A tyrosine in a strand of the target, a bacterial GIY-YIG domain-containing protein, marks the middle of the site. A 64-residue minibinder pairs one of its own strands with this one, backbone to backbone, and lays a helix alongside.

Target sequence: MYYVYILRCSDDSFYVGSTEHLQARVHAHNSGRGATYTFKRRPVRLMYAEAFETETQAIKRERQLKRWSAAKKQSLLDGDIETLRRLSKRRAQLCDLKASSG

Starting binder: QSLQEFLDEGMRRLKREAARRAKSGRNLPFVLRYRDPKMDFVFRAAGKSPARAIRRMRRFAESF

A model of the two together, with the target as the first chain:
């Protein structure tokens, strides 16, 4: 089972990754053995995960989610499909809060 | 709401959705979202059938 996950970092930014071992990977991020981005922004919290049967499916989804704005990621976490669809059509028009430090 | 209560309600809902679709298949996965309010965490599981989606959610919960 492969997972694509979203972390909330200490500066309220999001981090997207993929792993076979979700709990171990989150621990690695918080212990400084994760990624450069999350190392500087610890502690991180696991907010969302999706399961896939293959690594290829997980990598494709990871790349897709990495391109999403912070608002689209938040809508996904909230389960707000209508807002997510609207943001996907008008992303250039919305204030991009992911560029804000906090 | 406990995970087991969520799974039972989820199976009923997905079975009703499957019956309404009549033609639903691989192109429209059956999706469950579980939100743990204590951890502020969401898990999404999907499958070709209601049973597959439920099984994936249960496997996640049992491994977590």
């Amino acid at each position: 089972m492969y997972y694509v996950y979203i972390l909330r970092c200490s500066d309220d930014s999001f981090y997207v990754g993929s792993t076979e071992h979700l709990q171990a990977r989150v621990h690695a991020h918080n212990s400084g053995r994760g990624a450069t981005y999350t190392f500087k922004r610890r502690p991180v919290r696991l907010m969302y995960a999706e399961a896939f049967e293959t690594e290829t499916q997980a990598i494709k989804r990871e790349r897709q989610l990495k391109r999403w704005s912070a608002a689209k990621k938040q809508s996904l976490l909230d389960g707000d499909i209508e807002t997510l669809r609207r943001l996907s059509k008008r992303r250039a028009q919305l204030c991009d809060l992911k560029a804000s430090s906090g | 709401q406990s995970l087991q209560e969520f799974l039972d309600e989820g199976m009923r809902r997905l079975k009703r959705e499957a019956a309404r679709r009549a033609k639903s298949g691989r192109n429209l996965p059956f999706v469950l979202r579980y939100r743990d309010p204590k951890m502020d965490f969401v898990f999404r599981a999907a499958g070709k059938s209601p049973a597959r989606a439920i099984r994936r959610m249960r496997r996640f919960a049992e491994s977590f």

All structures and binding changes here come from computer prediction, not from laboratory measurement. Each trial makes a substitution in the best design so far and is compared with that design.

## Trial 1: R33->K

The binder's R33, in its first strand, hydrogen-bonds to the backbone of target L76 and L77. What does R33->K do to affinity?

Predicted affinity decreases, so R33 stays. The variant finds no reliable placement on the target. Lysine keeps the charge but probably cannot reproduce arginine's reach and spread of hydrogen-bond donors.

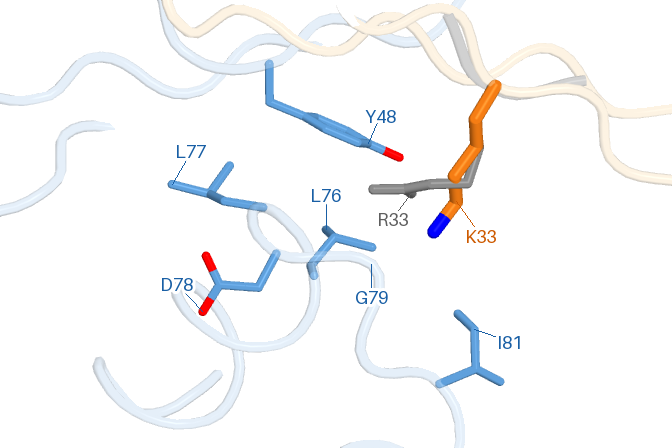
R33->K, with the old side chain in gray, the new in orange, and target residues including L76 and L77 in blue. Only one of the repeated predictions is pictured each time, with dashes for its possible hydrogen bonds; the description keeps to bonds found in a majority of the models.

## Trial 2: R56->M

In the binder's second helix, R56 lies against target E53 and forms a salt bridge with it. Does R56->M make the binder less sticky?

No, it is predicted to become stickier, and M56 is carried forward. Methionine contacts target M1, A51, F52 and E53, while binder R44 gains a backbone hydrogen bond with target A51. A flexible nonpolar chain seems to suit this largely nonpolar patch.

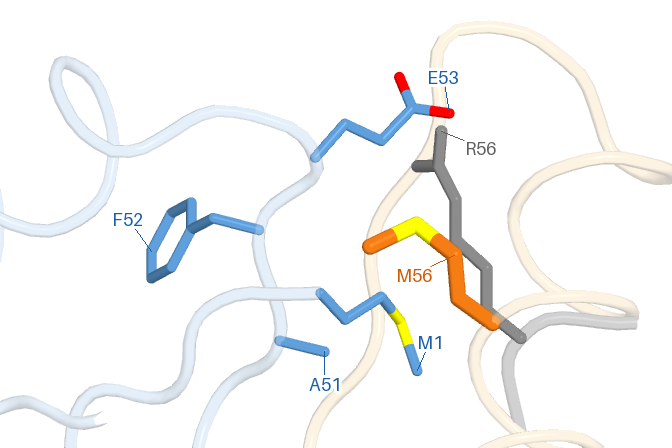
R56->M beside target M1, A51, F52 and E53.

## Trial 3: R59->S

Further along that helix, R59 rests on target M1. How does R59->S affect the bound state?

Its modelled stability is essentially unaltered, and R59 stays. Serine only grazes M1, while binder F64 gains contact with target L46. The long side chain appears to contribute little.

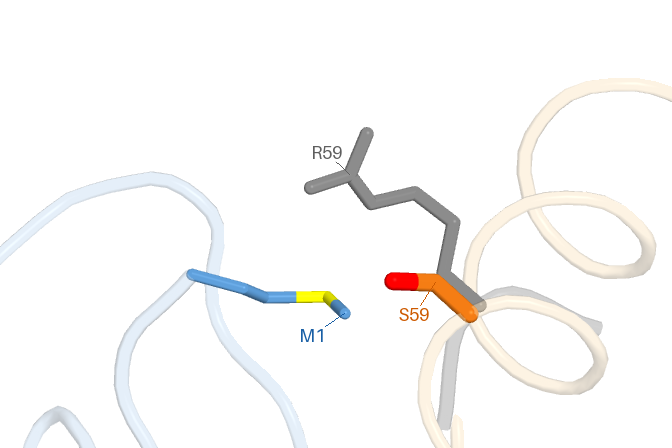
R59->S beside target M1.

## Trial 4: D40->F

D40, in the binder's second strand, now forms a salt bridge with target R45. Does D40->F compromise recognition?

Yes, predicted recognition is severely compromised, and D40 stays. No dependable bound arrangement emerges. The substitution removes the charge, and a bulky nonpolar ring may also disturb the neighbouring strand pairing.

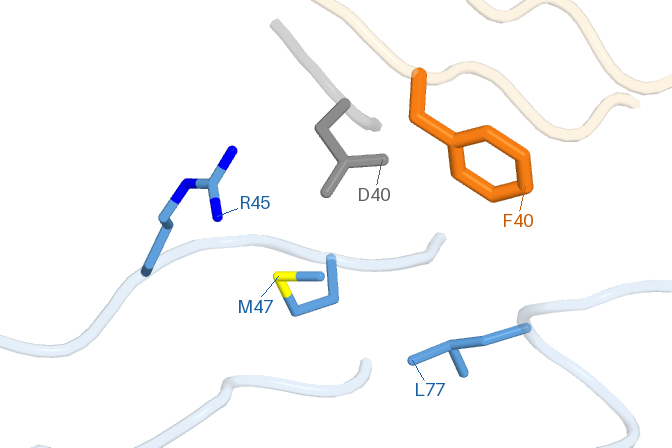
D40->F laid onto the earlier design's pose, with target R45, M47 and L77.

## Trial 5: F60->V

The binder's F60, in the second helix, leans on target Y3. What effect does F60->V have on affinity?

There is no discernible effect on predicted affinity, so the substitution is not adopted. Valine still reaches Y3, suggesting that a smaller side chain suffices. Binder D40 loses its salt bridge, and binder F43 loses contact with target Y3 and A51, at no apparent net cost.

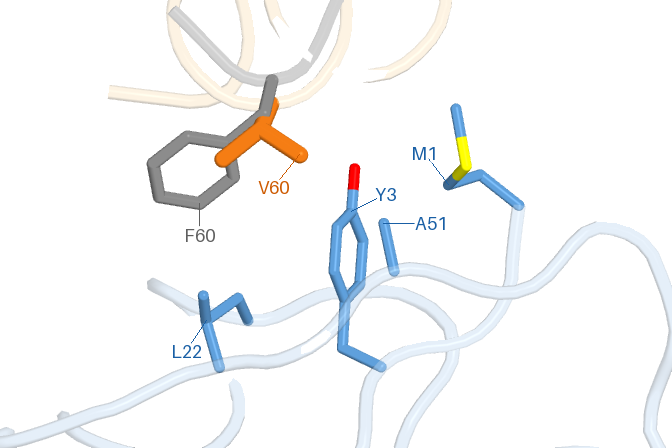
F60->V among target M1, Y3, L22 and A51.

## Trial 6: V42->L

V42, in the binder's second strand, shares backbone hydrogen bonds with target M47 and A49 and sits against Y48, the central tyrosine. Is the V42->L variant less sticky?

Yes, it is predicted to be far less sticky, and V42 stays. The variant has no convincing placement. Valine branches close to the backbone and favors strands, whereas the longer leucine may crowd Y48 and upset the pairing.

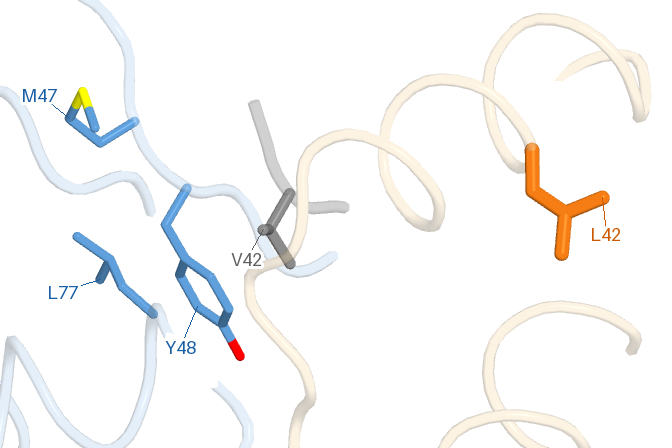
V42->L laid onto the earlier design's pose, with target M47, Y48 and L77.

## Trial 7: F41->V

On the same binder strand, F41 spreads over target L46, M47, Y48 and A49. How would you characterise the impact of F41->V on the bound state?

The modelled bound state is stabilised, and V41 joins M56 in the best design so far. Valine touches only L46 and M47. Binder F43 loses target Y3 and A51, but binder F60 gains A49, E50 and A51. A smaller, strand-favoring residue may let the helix settle closer.

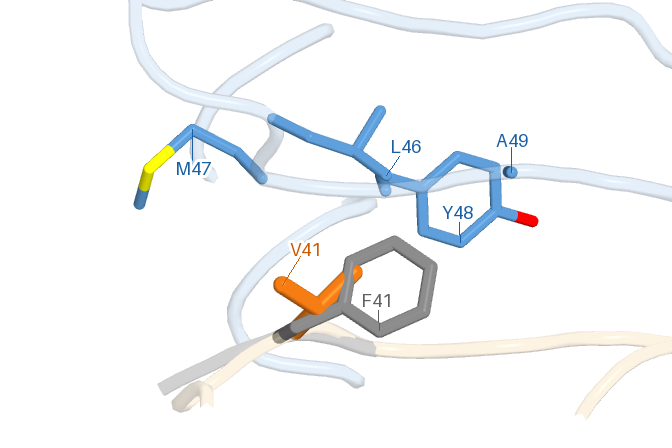
F41->V against target L46, M47, Y48 and A49.

## Trial 8: F64->Y

The binder's terminal F64 contacts target L22, Q23 and L46. Does F64->Y impair recognition?

No, predicted recognition is about the same, and F64 stays. Tyrosine keeps those contacts, and its backbone hydrogen-bonds to Q23. The ring common to both residues probably does the work.

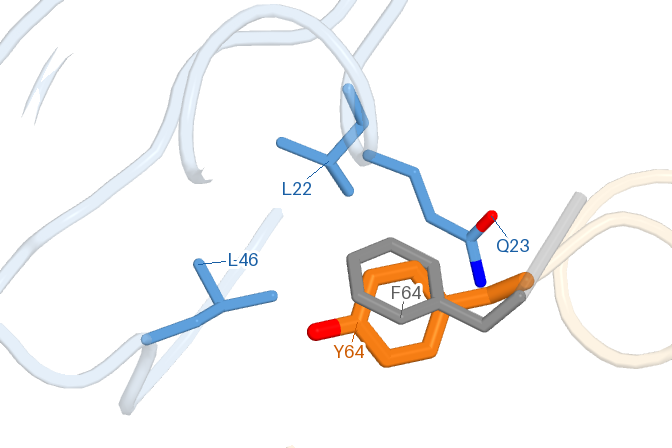
F64->Y beside target L22, Q23 and L46.

## Trial 9: R33->H

Binder R33 still hydrogen-bonds to the backbone of target L76 and L77. How does affinity respond to R33->H?

Computed affinity decreases, so R33 stays. The binder shifts, histidine merely brushes target Y48, and binder S63 gains a hydrogen bond to target Y3. Histidine is probably too short to replace arginine's bonds.

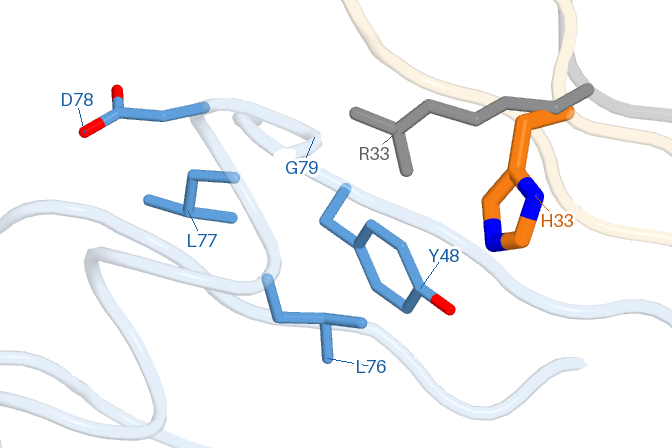
R33->H with target Y48, L76, L77, D78 and G79.

## Trial 10: F60->V

With V41 in place, binder F60 contacts target Y3, L22, A49, E50 and A51. Does F60->V make this binder less sticky?

No, it is predicted to be stickier, and V60 is carried forward. Valine retains Y3, A49 and A51, while binder S63 reaches target Y3 and binder F64 reaches target V26. The same substitution is neutral alongside F41, so its value depends on position 41. Trimming both rings may seat the end of the helix more snugly.

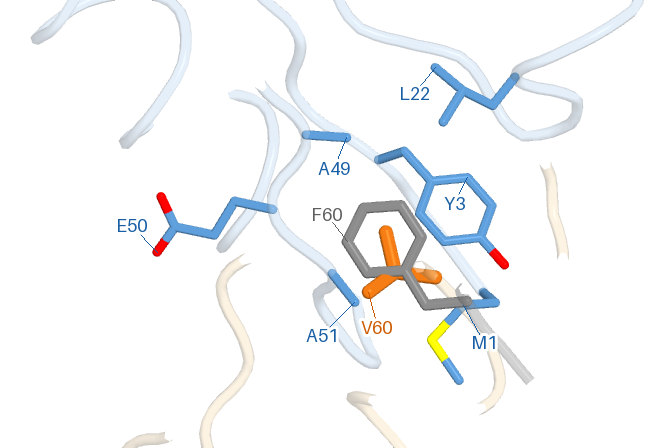
F60->V among target residues including Y3, A49 and A51.

## Trial 11: R52->K

R52, in the binder's second helix, forms a salt bridge with target E53. What does R52->K do to the bound state?

Its predicted stability hardly changes, and R52 stays. Lysine keeps the bridge and also lies against E53, so either positive side chain seems adequate.

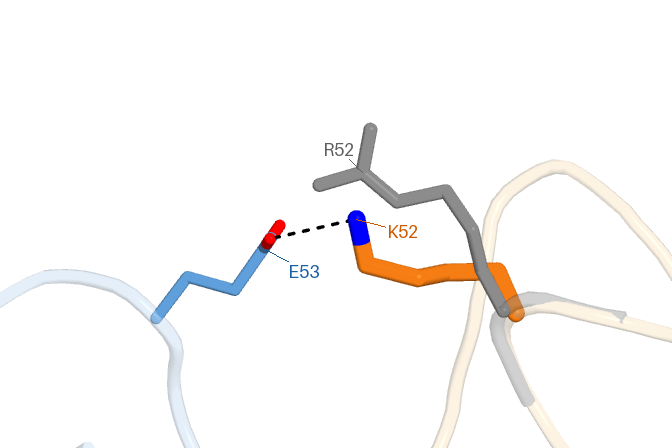
R52->K beside target E53.

## Trial 12: S63->Y

Near the end of that helix, S63 touches target Y3. Does S63->Y compromise recognition?

Yes, predicted recognition suffers, and S63 stays. Tyrosine contacts target L22 and Q23 instead, while binder F64 loses Q23 and V26. The new ring appears to compete with its neighbour for the same surface.

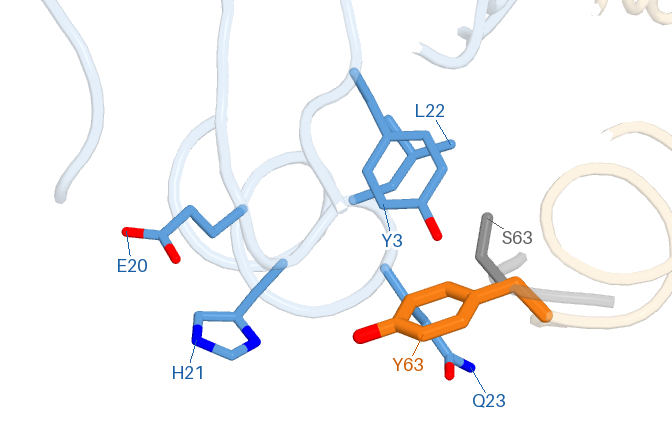
S63->Y with target residues including Y3, L22 and Q23.

## Trial 13: F43->I

F43, in the binder's second strand, rests on target A49. How does F43->I affect affinity?

Predicted affinity falls, so F43 stays. Isoleucine scarcely reaches A49. Binder V41 gains target Y48, but binder V60, S63 and F64 lose target A49, Y3 and V26, respectively. The ring may both cover A49 and support the helix.

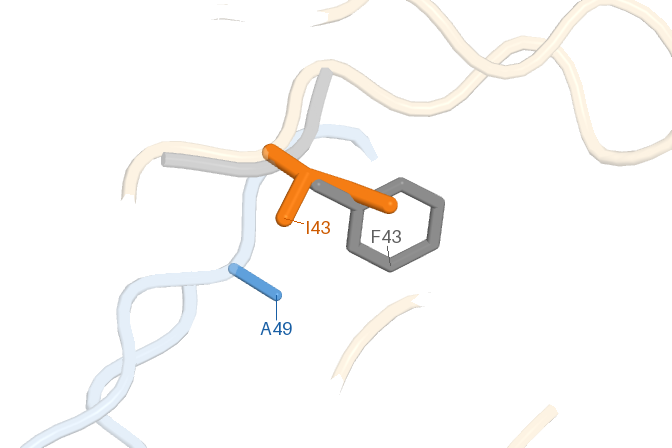
F43->I beside target A49.

## Trial 14: F64->Y

Binder F64 now contacts target L22, Q23, V26 and L46, and its backbone hydrogen-bonds to Q23. Is this binder less sticky with F64->Y?

No, it is predicted to be about equally sticky, and F64 stays. Tyrosine preserves the packing without that hydrogen bond. Its hydroxyl again seems to add little.

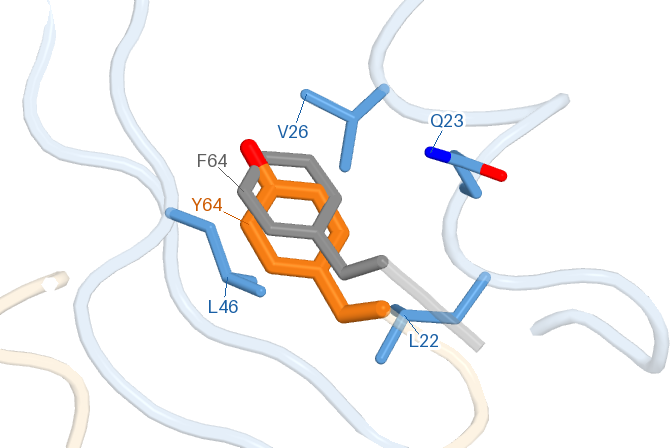
F64->Y among target L22, Q23, V26 and L46.

## Trial 15: D40->M

By now, binder D40 only skims target R45 and L46. What is the impact of D40->M on the bound state?

The modelled bound state is greatly destabilised, and D40 stays. The binder moves, with M40 contacting target L77 and pairing its backbone with target Y48. As there is no salt bridge to lose this time, both substitutions here suggest that a large nonpolar residue disrupts the alignment of the strands.

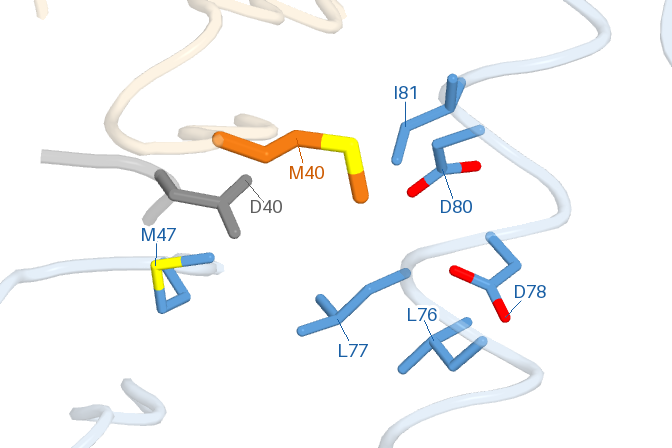
D40->M with the old binder laid onto the new pose, near target M47, L76 and L77.

## Trial 16: R33->V

Binder R33 retains its hydrogen bonds to the backbone of target L76 and L77. Does R33->V impair recognition?

Yes, predicted recognition is compromised, and R33 stays. The binder shifts, leaving valine in faint contact with target L94, L97 and K98. Binder Q1 and Y34 meet target A99, and binder F6 meets L97. Valine's side chain cannot donate hydrogen bonds, which probably removes an anchor.

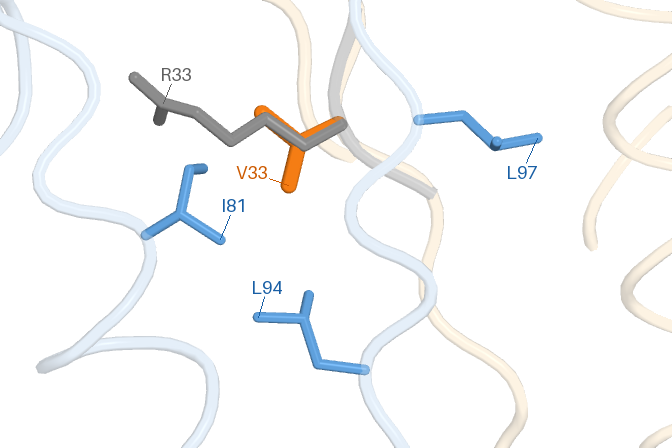
R33->V with the old binder laid onto the new pose, near target I81, L94 and L97.

## Trial 17: F43->V

Binder F43 still covers target A49. What does F43->V do to affinity?

Predicted affinity drops sharply, and F43 stays. Valine hardly touches A49, and although binder V41 gains target Y48, binder F64 loses target Q23 and V26. Valine is smaller than isoleucine and fares worse, suggesting that this position needs bulk.

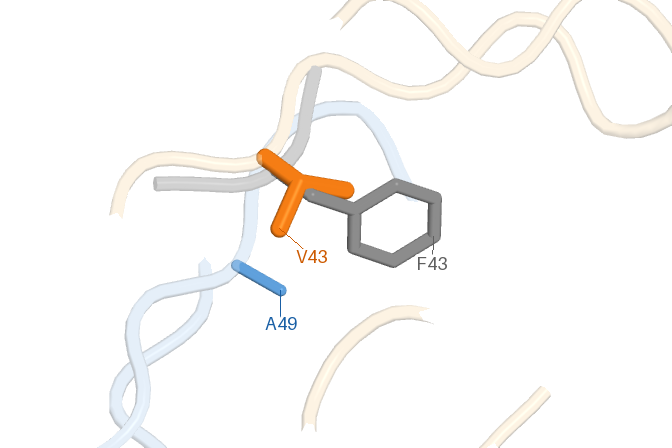
F43->V beside target A49.

## What the predictions favor

The best design overall carries R56->M, F41->V and F60->V, and its predicted binding is far better than that of the starting binder.

Final binder: QSLQEFLDEGMRRLKREAARRAKSGRNLPFVLRYRDPKMDVVFRAAGKSPARAIRMMRRVAESF

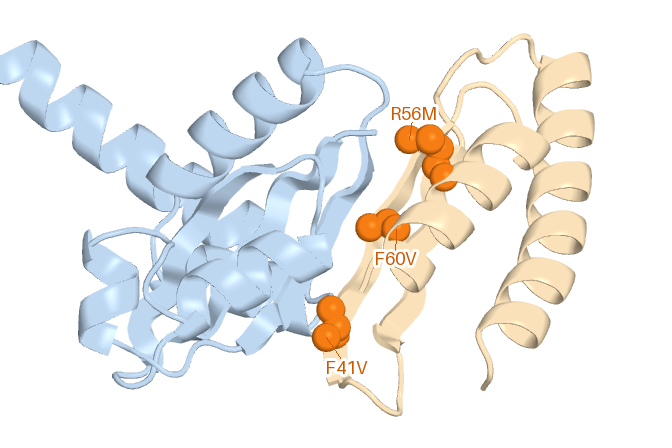
The final complex, with the target in pale blue, the binder in pale orange and the side chains that differ from the start as orange spheres.

The predictions favor a binder strand whose V42 and R44 pair backbones with target M47, A49 and A51. Along that binder strand, they prefer aspartate to large nonpolar residues at 40, valine at 41 and 42, and a full phenylalanine ring at 43. Arginine at 33, reaching the backbone of target L76 and L77, outperforms every replacement tried.

On the binder's helix, they favor methionine at 56, valine at 60 when 41 is also valine, and a small residue at 63. That leaves room for phenylalanine or tyrosine at 64 to cover target L22, Q23, V26 and L46. Lysine at 52 and serine at 59 are tolerated where tested. The changes to avoid, by these predictions, are replacing the binder's R33, adding bulk at 40, 42 or 63, and shrinking F43.